# Reading a nanobody interface through its mutants

The target is a helix-turn-helix domain-containing protein.

Target sequence: MEKYLTSNSVCEMFHISKRTLNRWQEKTPWGVPFPAPAFGSDGGTMKRYLTTEVIAWEEKCQVSEPVKKAI

Starting nanobody, numbered sequentially along the chain: EVQLVESGGGVVQPGRSLRLSCAASGFTISGFYMHWVRQAPGKGLEWIGYILKLGSTKYNPSLKSLVTISRDDSTNTLYLQMNSLRAEDTAIYYCARNDRFGRRSYNIEYFDSWGKGTLVTVSS

The predicted pose of the binder on its target:
Amino acid sequence: MEKYLTSNSVCEMFHISKRTLNRWQEKTPWGVPFPAPAFGSDGGTMKRYLTTEVIAWEEKCQVSEPVKKAI
Amino acid sequence: EVQLVESGGGVVQPGRSLRLSCAASGFTISGFYMHWVRQAPGKGLEWIGYILKLGSTKYNPSLKSLVTISRDDSTNTLYLQMNSLRAEDTAIYYCARNDRFGRRSYNIEYFDSWGKGTLVTVSS
């Protein structure tokens, strides 16, 4: 597993735009902000996100009520 | 075209283990939430668990100790490992995908593609 994810990798994985990824820095629909980049910026070097932080974020967003069985 | 093809079903003795495979084509498996669901004879669908895009897993609490879901991104294949099989585990096992995040990721109404299923029969 790569140590870092690029903004492009994140956008492709979650099927979002870079504009949406920037908004996720403040909040997401799931109540857990996306991790801040480890380095990089919007107008300069491409942002890099720690893979471990993105994993934790994905897991936190899934902390919800028990999954309902399909009956 | 998106396709999911389950394999590895068959007749097994109680107490044995079995690994099911789900070969995915037409999409990259790590870009979606991948689920296993089963349907026993005369019963409704029972959600088994899923694997998140970055590899974390979540399971139906009633099955958590009996199953393990994994994924091989290099072969685009989802797996279900089942242990200590019992007669009540006899079912058709389906893989399915969705791209709904959070609570809605578990709701089968949002599963946008399903395999045809593979039959597992646990019988002496």

All structures and binding outcomes here come from computation, and none has been measured.

## CDR3 and its neighbours

Problem: With the starting nanobody as the incumbent, what does D99Y do in CDR3?

Solution: It is predicted to be deleterious. D99 hydrogen-bonds to target H15, and a bulky tyrosine probably cannot copy that small carboxylate's geometry, though the mutant's pose is uncertain.

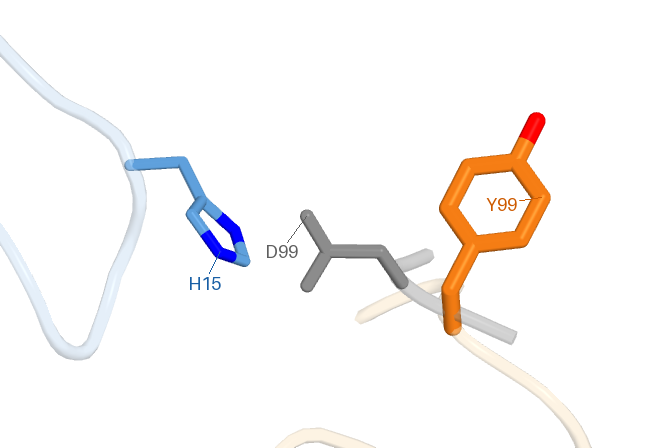
D99Y beside target H15, with the old side chain gray, the new one orange and target residues blue. In every panel, a dashed line is a polar contact in that particular model; only those that persist from model to model count as bonds in the text.

Problem: How does Y50N+F101G fare, removing rings from CDR2 and CDR3?

Solution: The pair is predicted to be neutral, so the incumbent stays. Y50 hydrogen-bonds to target Q62, while F101 lies against target F14, W30, W57, E58 and C61. The mutant cannot be placed reliably, and these contacts do not explain why losing both rings costs so little.

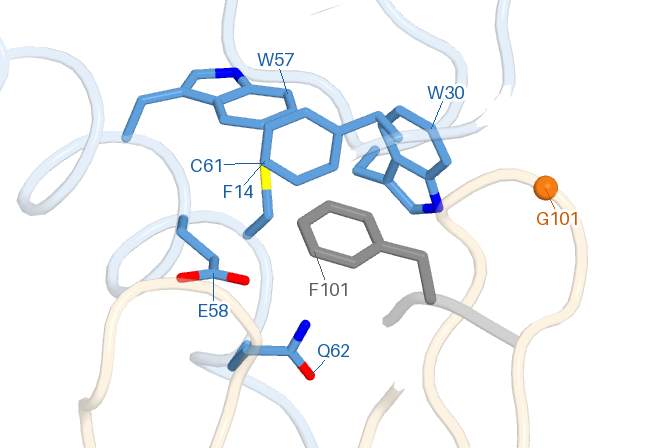
F101G overlaid on the incumbent's pose, near target F14, W30 and W57.

Problem: What follows from R103Y in CDR3?

Solution: The prediction is neutral, and the mutation is not kept. R103 forms a salt bridge with target E65. Tyrosine's placement is unclear, but it lacks the charge, suggesting that the bridge is dispensable.

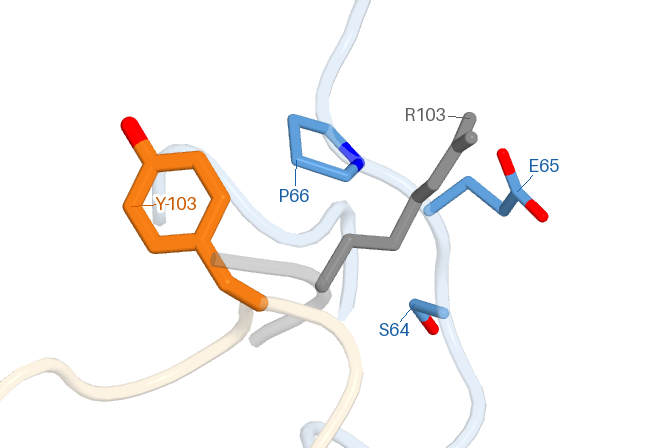
R103Y with target S64, E65 and P66.

## CDR2 and the surrounding loops

Problem: What happens with L54S+G102A, in CDR2 and CDR3?

Solution: This mutant is predicted to be deleterious. L54 nestles against target M13, V54 and I55, while G102 only grazes target C61 and Q62. Serine may sacrifice hydrophobic packing, or alanine may constrain the loop; no dependable pose settles it.

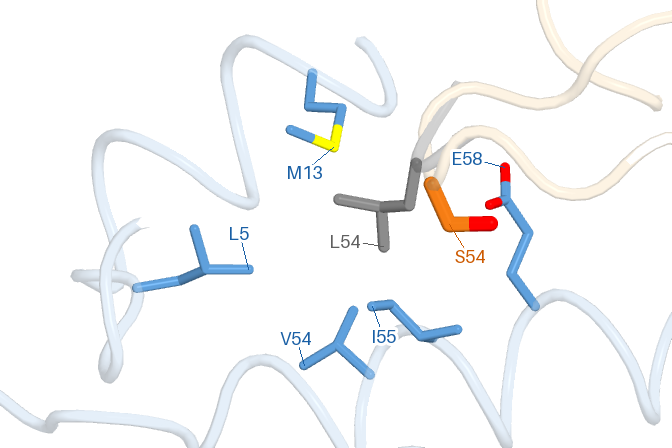
L54S overlaid on the incumbent's pose, near target M13, V54 and I55.

Problem: How does the conservative pair F32Y+K53R, in CDR1 and CDR2, compare?

Solution: A deleterious effect is predicted. F32 rests on target H15. K53 touches target M13 and F14 and hydrogen-bonds to the M13 backbone. Arginine's broader tip might fit poorly there, but the new contacts are uncertain.

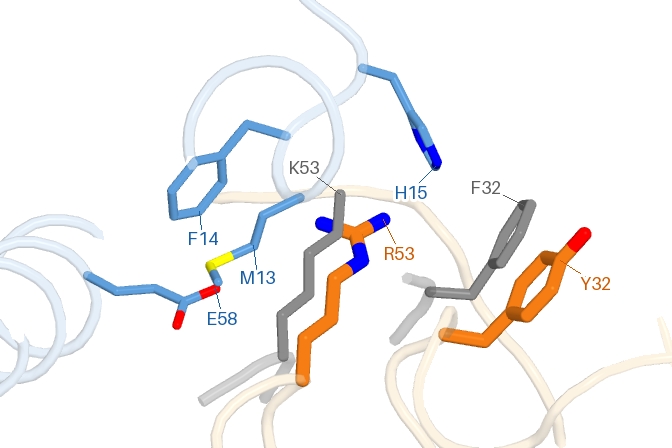
F32Y+K53R with target M13, F14, H15 and E58.

Problem: What do two histidines, S56H+R103H, bring to CDR2 and CDR3?

Solution: Together they are predicted to be deleterious. S56 hydrogen-bonds to target E59, and R103 pairs with target E65. Mostly uncharged rings may serve these acids less well, although the model gives no firm arrangement.

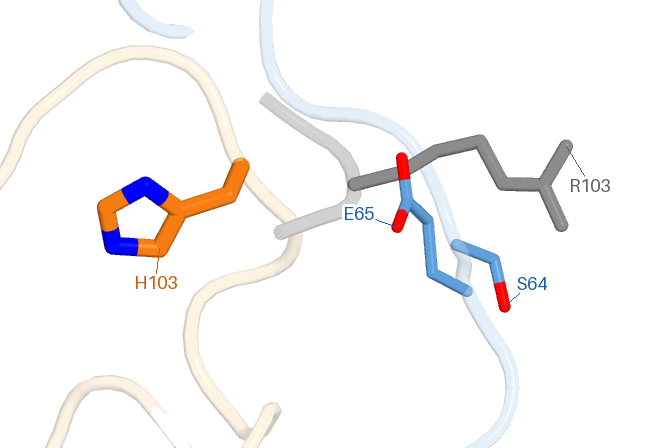
R103H with target S64 and E65.

Problem: And two lysines in the same loops, L54K+R103K?

Solution: The prediction is deleterious. R103K preserves the charge that meets target E65, whereas L54K puts a charge where leucine meets target M13, V54 and I55. The latter is the likelier cause, but it is not isolated and the pose is unresolved.

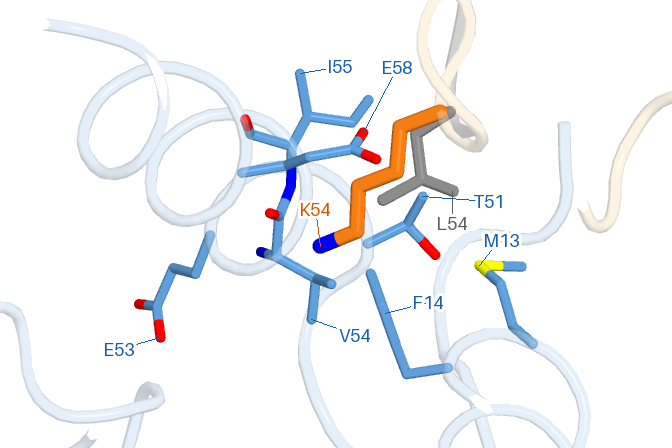
L54K overlaid on the incumbent's pose, near target M13, V54 and I55.

## The target's aromatic patch and the stretch around Q62

Problem: What does F101T+G102N do in the middle of CDR3?

Solution: It is predicted to be deleterious. The ring against target F14, W30 and W57 disappears, along with a flexible glycine, and no reliable pose emerges. Since an earlier mutant tolerates losing that ring, threonine itself or the glycine replacement may be responsible.

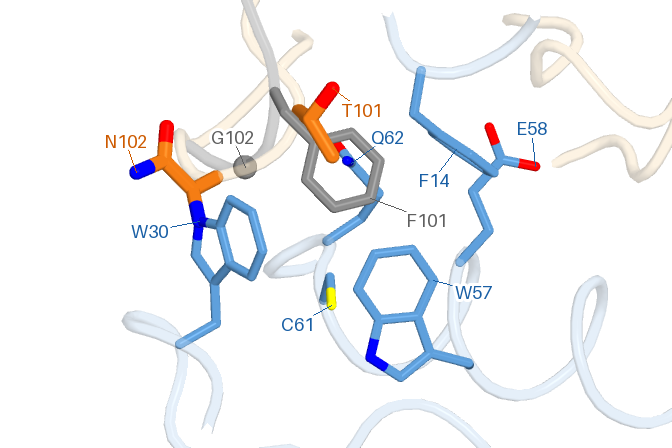
F101T+G102N with target F14, W30, W57, C61 and Q62.

Problem: How does Y50T+F101L, in CDR2 and CDR3, perform?

Solution: It is predicted to be strongly beneficial and becomes the incumbent. T50 gives up tyrosine's hydrogen bond to target Q62 and has no lasting contact. L101 packs against target W30, W57, C61 and Q62, and its backbone hydrogen-bonds to W30. Binder R103 now touches target V63. Leucine may seat the loop better on this hydrophobic patch, but the credit belongs to the pair.

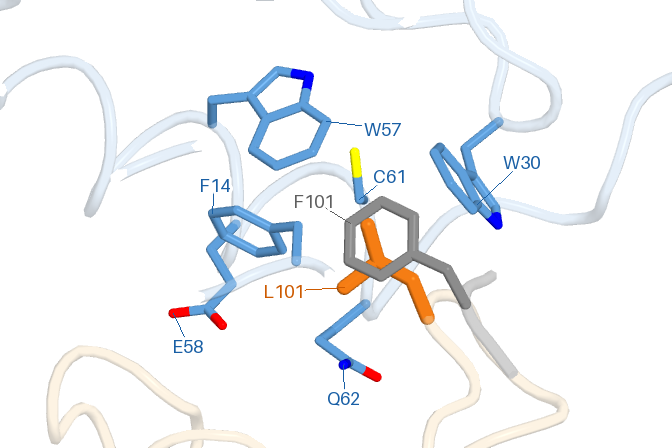
F101L with target F14, W30, W57, C61 and Q62.

Problem: What comes of removing positive charges from CDR2 and CDR3 with K58N+R103L?

Solution: A beneficial effect is predicted, and both mutations carry forward. Binder position 58 makes no persistent contact either way. R103 touches target V63, while L103 touches both V63 and E65. Leucine plausibly suits the nonpolar valine, though N58 could contribute indirectly.

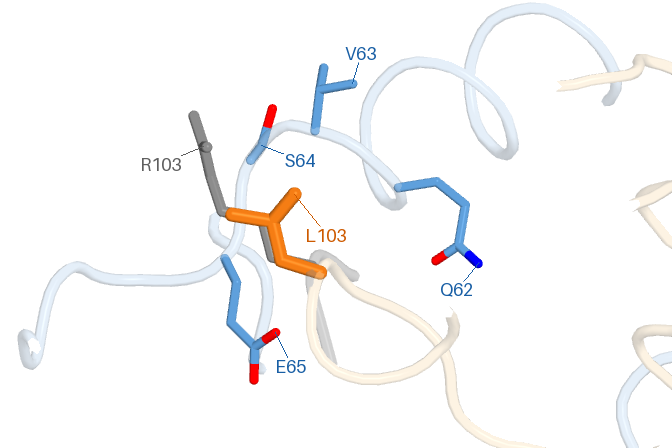
R103L with target Q62, V63, S64 and E65.

Problem: What does L101M alone do in CDR3?

Solution: This mutation is predicted to be beneficial and joins the incumbent. Beforehand, L101 contacts target W30 and W57. M101 loses the backbone hydrogen bond to W30 but packs against both tryptophans, plus target F14 and C61. Its longer, flexible side chain probably fills the patch more completely, and sulfur tends to sit well against aromatic rings.

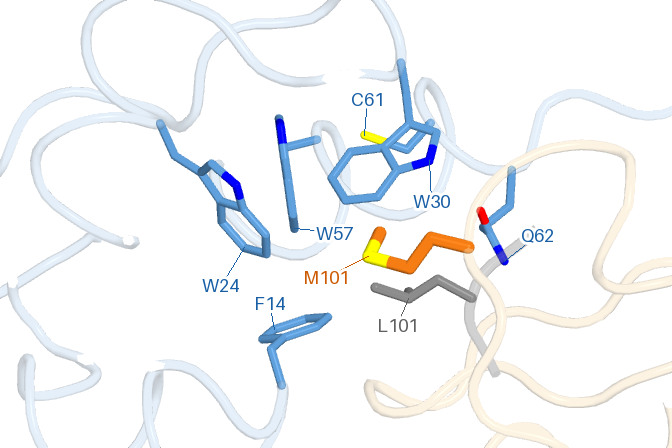
L101M with target F14, W24, W30, W57 and C61.

Problem: How does the CDR3 pair M101L+G102N compare?

Solution: The prediction is strongly deleterious. The mutant surrenders methionine's fit and alters G102, whose backbone now hydrogen-bonds to target Q62. Its own contacts are uncertain. The loss looks larger than the gain from L101M, suggesting that asparagine adds a cost.

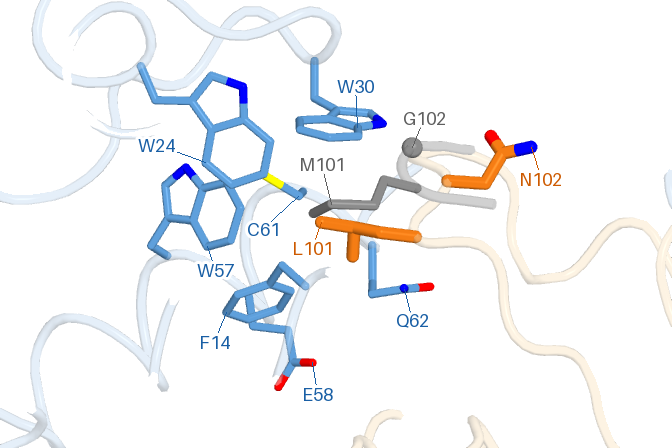
M101L+G102N with target F14, W30, W57, C61 and Q62.

## CDR1 and the wider interface

Problem: What is the effect of F32Y+I108P, in CDR1 and CDR3?

Solution: It is predicted to be neutral and is not adopted. Y32 rests on target H15 just as F32 does, and neither residue at binder position 108 holds a contact. This tolerance points toward K53R as the liability in F32Y+K53R, although the backgrounds differ.

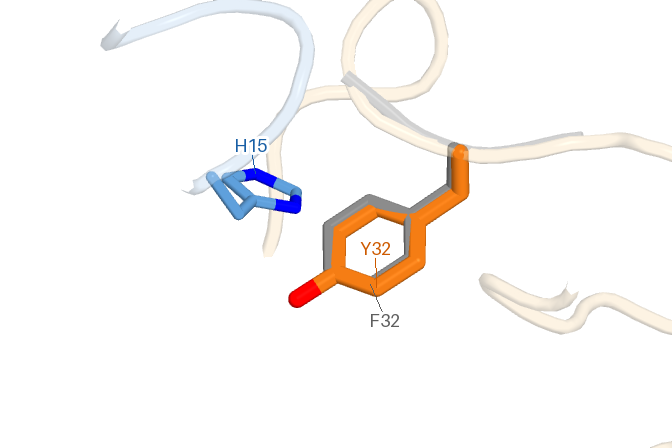
F32Y with target H15.

Problem: What about Y33H+L103M, in the same two loops?

Solution: A strongly deleterious effect is predicted. Y33 hydrogen-bonds to target E58 and leans on E58 and Q62, while L103 touches target V63 and S64 in this incumbent. The shorter histidine may miss E58, but the mutant's pose is unsettled and neither mutation is tested alone.

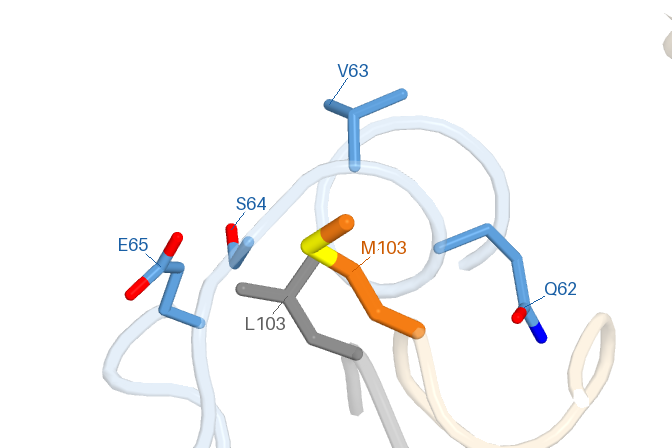
L103M with target Q62, V63, S64 and E65.

Problem: How does CDR3 respond to G102R+N107P?

Solution: The pair is predicted to be strongly deleterious. R102 keeps the backbone hydrogen bond to target Q62, and binder position 107 has no stable contact before or after. Elsewhere, binder Y33 loses its packing on target Q62 and binder L103 leaves target V63 and S64, although binder W47 gains target E65. Replacing glycine and adding proline may reshape the loop at its neighbours' expense.

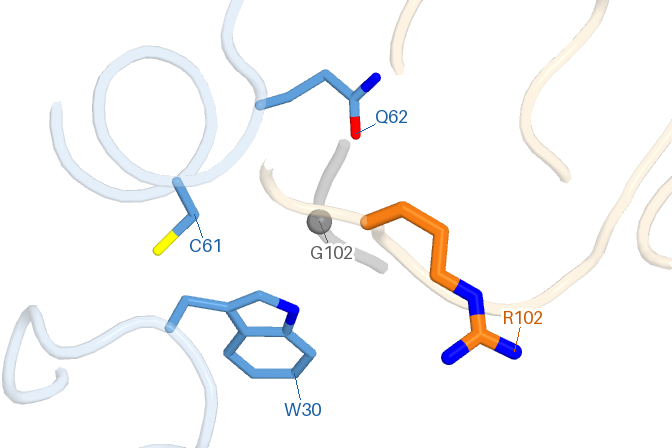
G102R with target W30, C61 and Q62.

Problem: What does K53Y+Y106F do across CDR2 and CDR3?

Solution: Here the prediction is strongly deleterious. K53 hydrogen-bonds to the backbone of target M13, and Y106 to that of target Q62. The mutations remove the amine and the hydroxyl that make those bonds. Either loss could matter, and the mutant has no trustworthy pose.

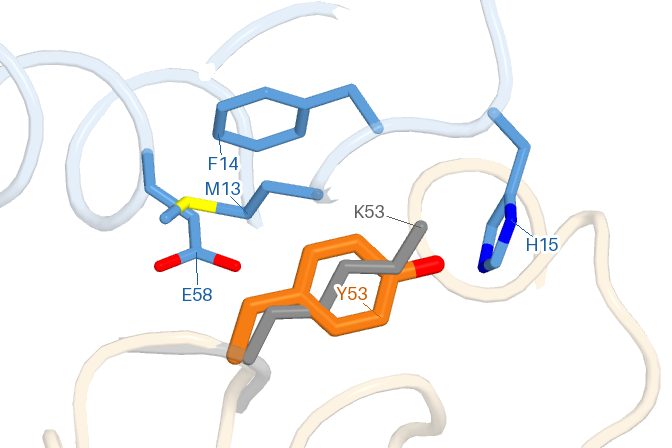
K53Y with target M13, F14, H15 and E58.

Problem: What happens when L103R returns arginine to CDR3?

Solution: It is predicted to be neutral, so leucine stays. Packing against target V63 and S64 gives way to a salt bridge with target E65 and a backbone-to-backbone hydrogen bond with S64. The arrangements appear comparable, which cautions against crediting leucine alone for the K58N+R103L gain.

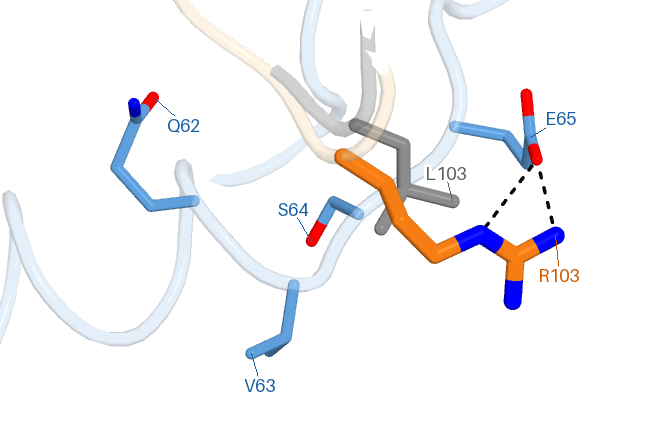
L103R with target Q62, V63, S64 and E65.

## The whole interface

The best design carries Y50T+K58N+F101M+R103L. Together these mutations are predicted to be strongly beneficial relative to the start, and the interface is modelled with confidence.

Final sequence: EVQLVESGGGVVQPGRSLRLSCAASGFTISGFYMHWVRQAPGKGLEWIGTILKLGSTNYNPSLKSLVTISRDDSTNTLYLQMNSLRAEDTAIYYCARNDRMGLRSYNIEYFDSWGKGTLVTVSS

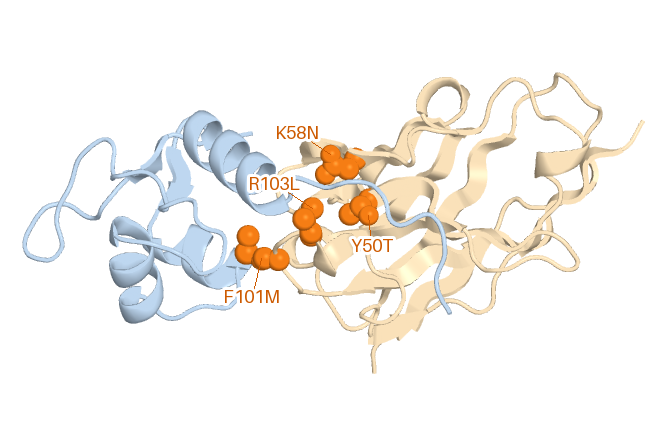
The final complex, with the target pale blue, the binder pale orange and side chains that differ from the start as orange spheres.

The predictions favor a binder that covers two hydrophobic patches: flexible M101 against target F14, W30, W57 and C61, and L54 against target M13, V54 and I55. Methionine over leucine at 101 is the only gain traced to a single mutation.

Around these patches, they favor keeping the polar network. Binder Y33 and the backbones of K53 and L54 bond to target E58, and the K53 amine to the target M13 backbone. Binder S56 meets target E59, and binder D99 meets target H15. Binder G102, S105 and Y106 converge on target Q62.

There appears to be room for phenylalanine or tyrosine at binder position 32, and leucine or arginine at 103. The predictions disfavor tyrosine at 99 and, on evidence from paired mutations only, polar or charged residues at 54 and the tested replacements of Y33, K53, S56, G102 and Y106.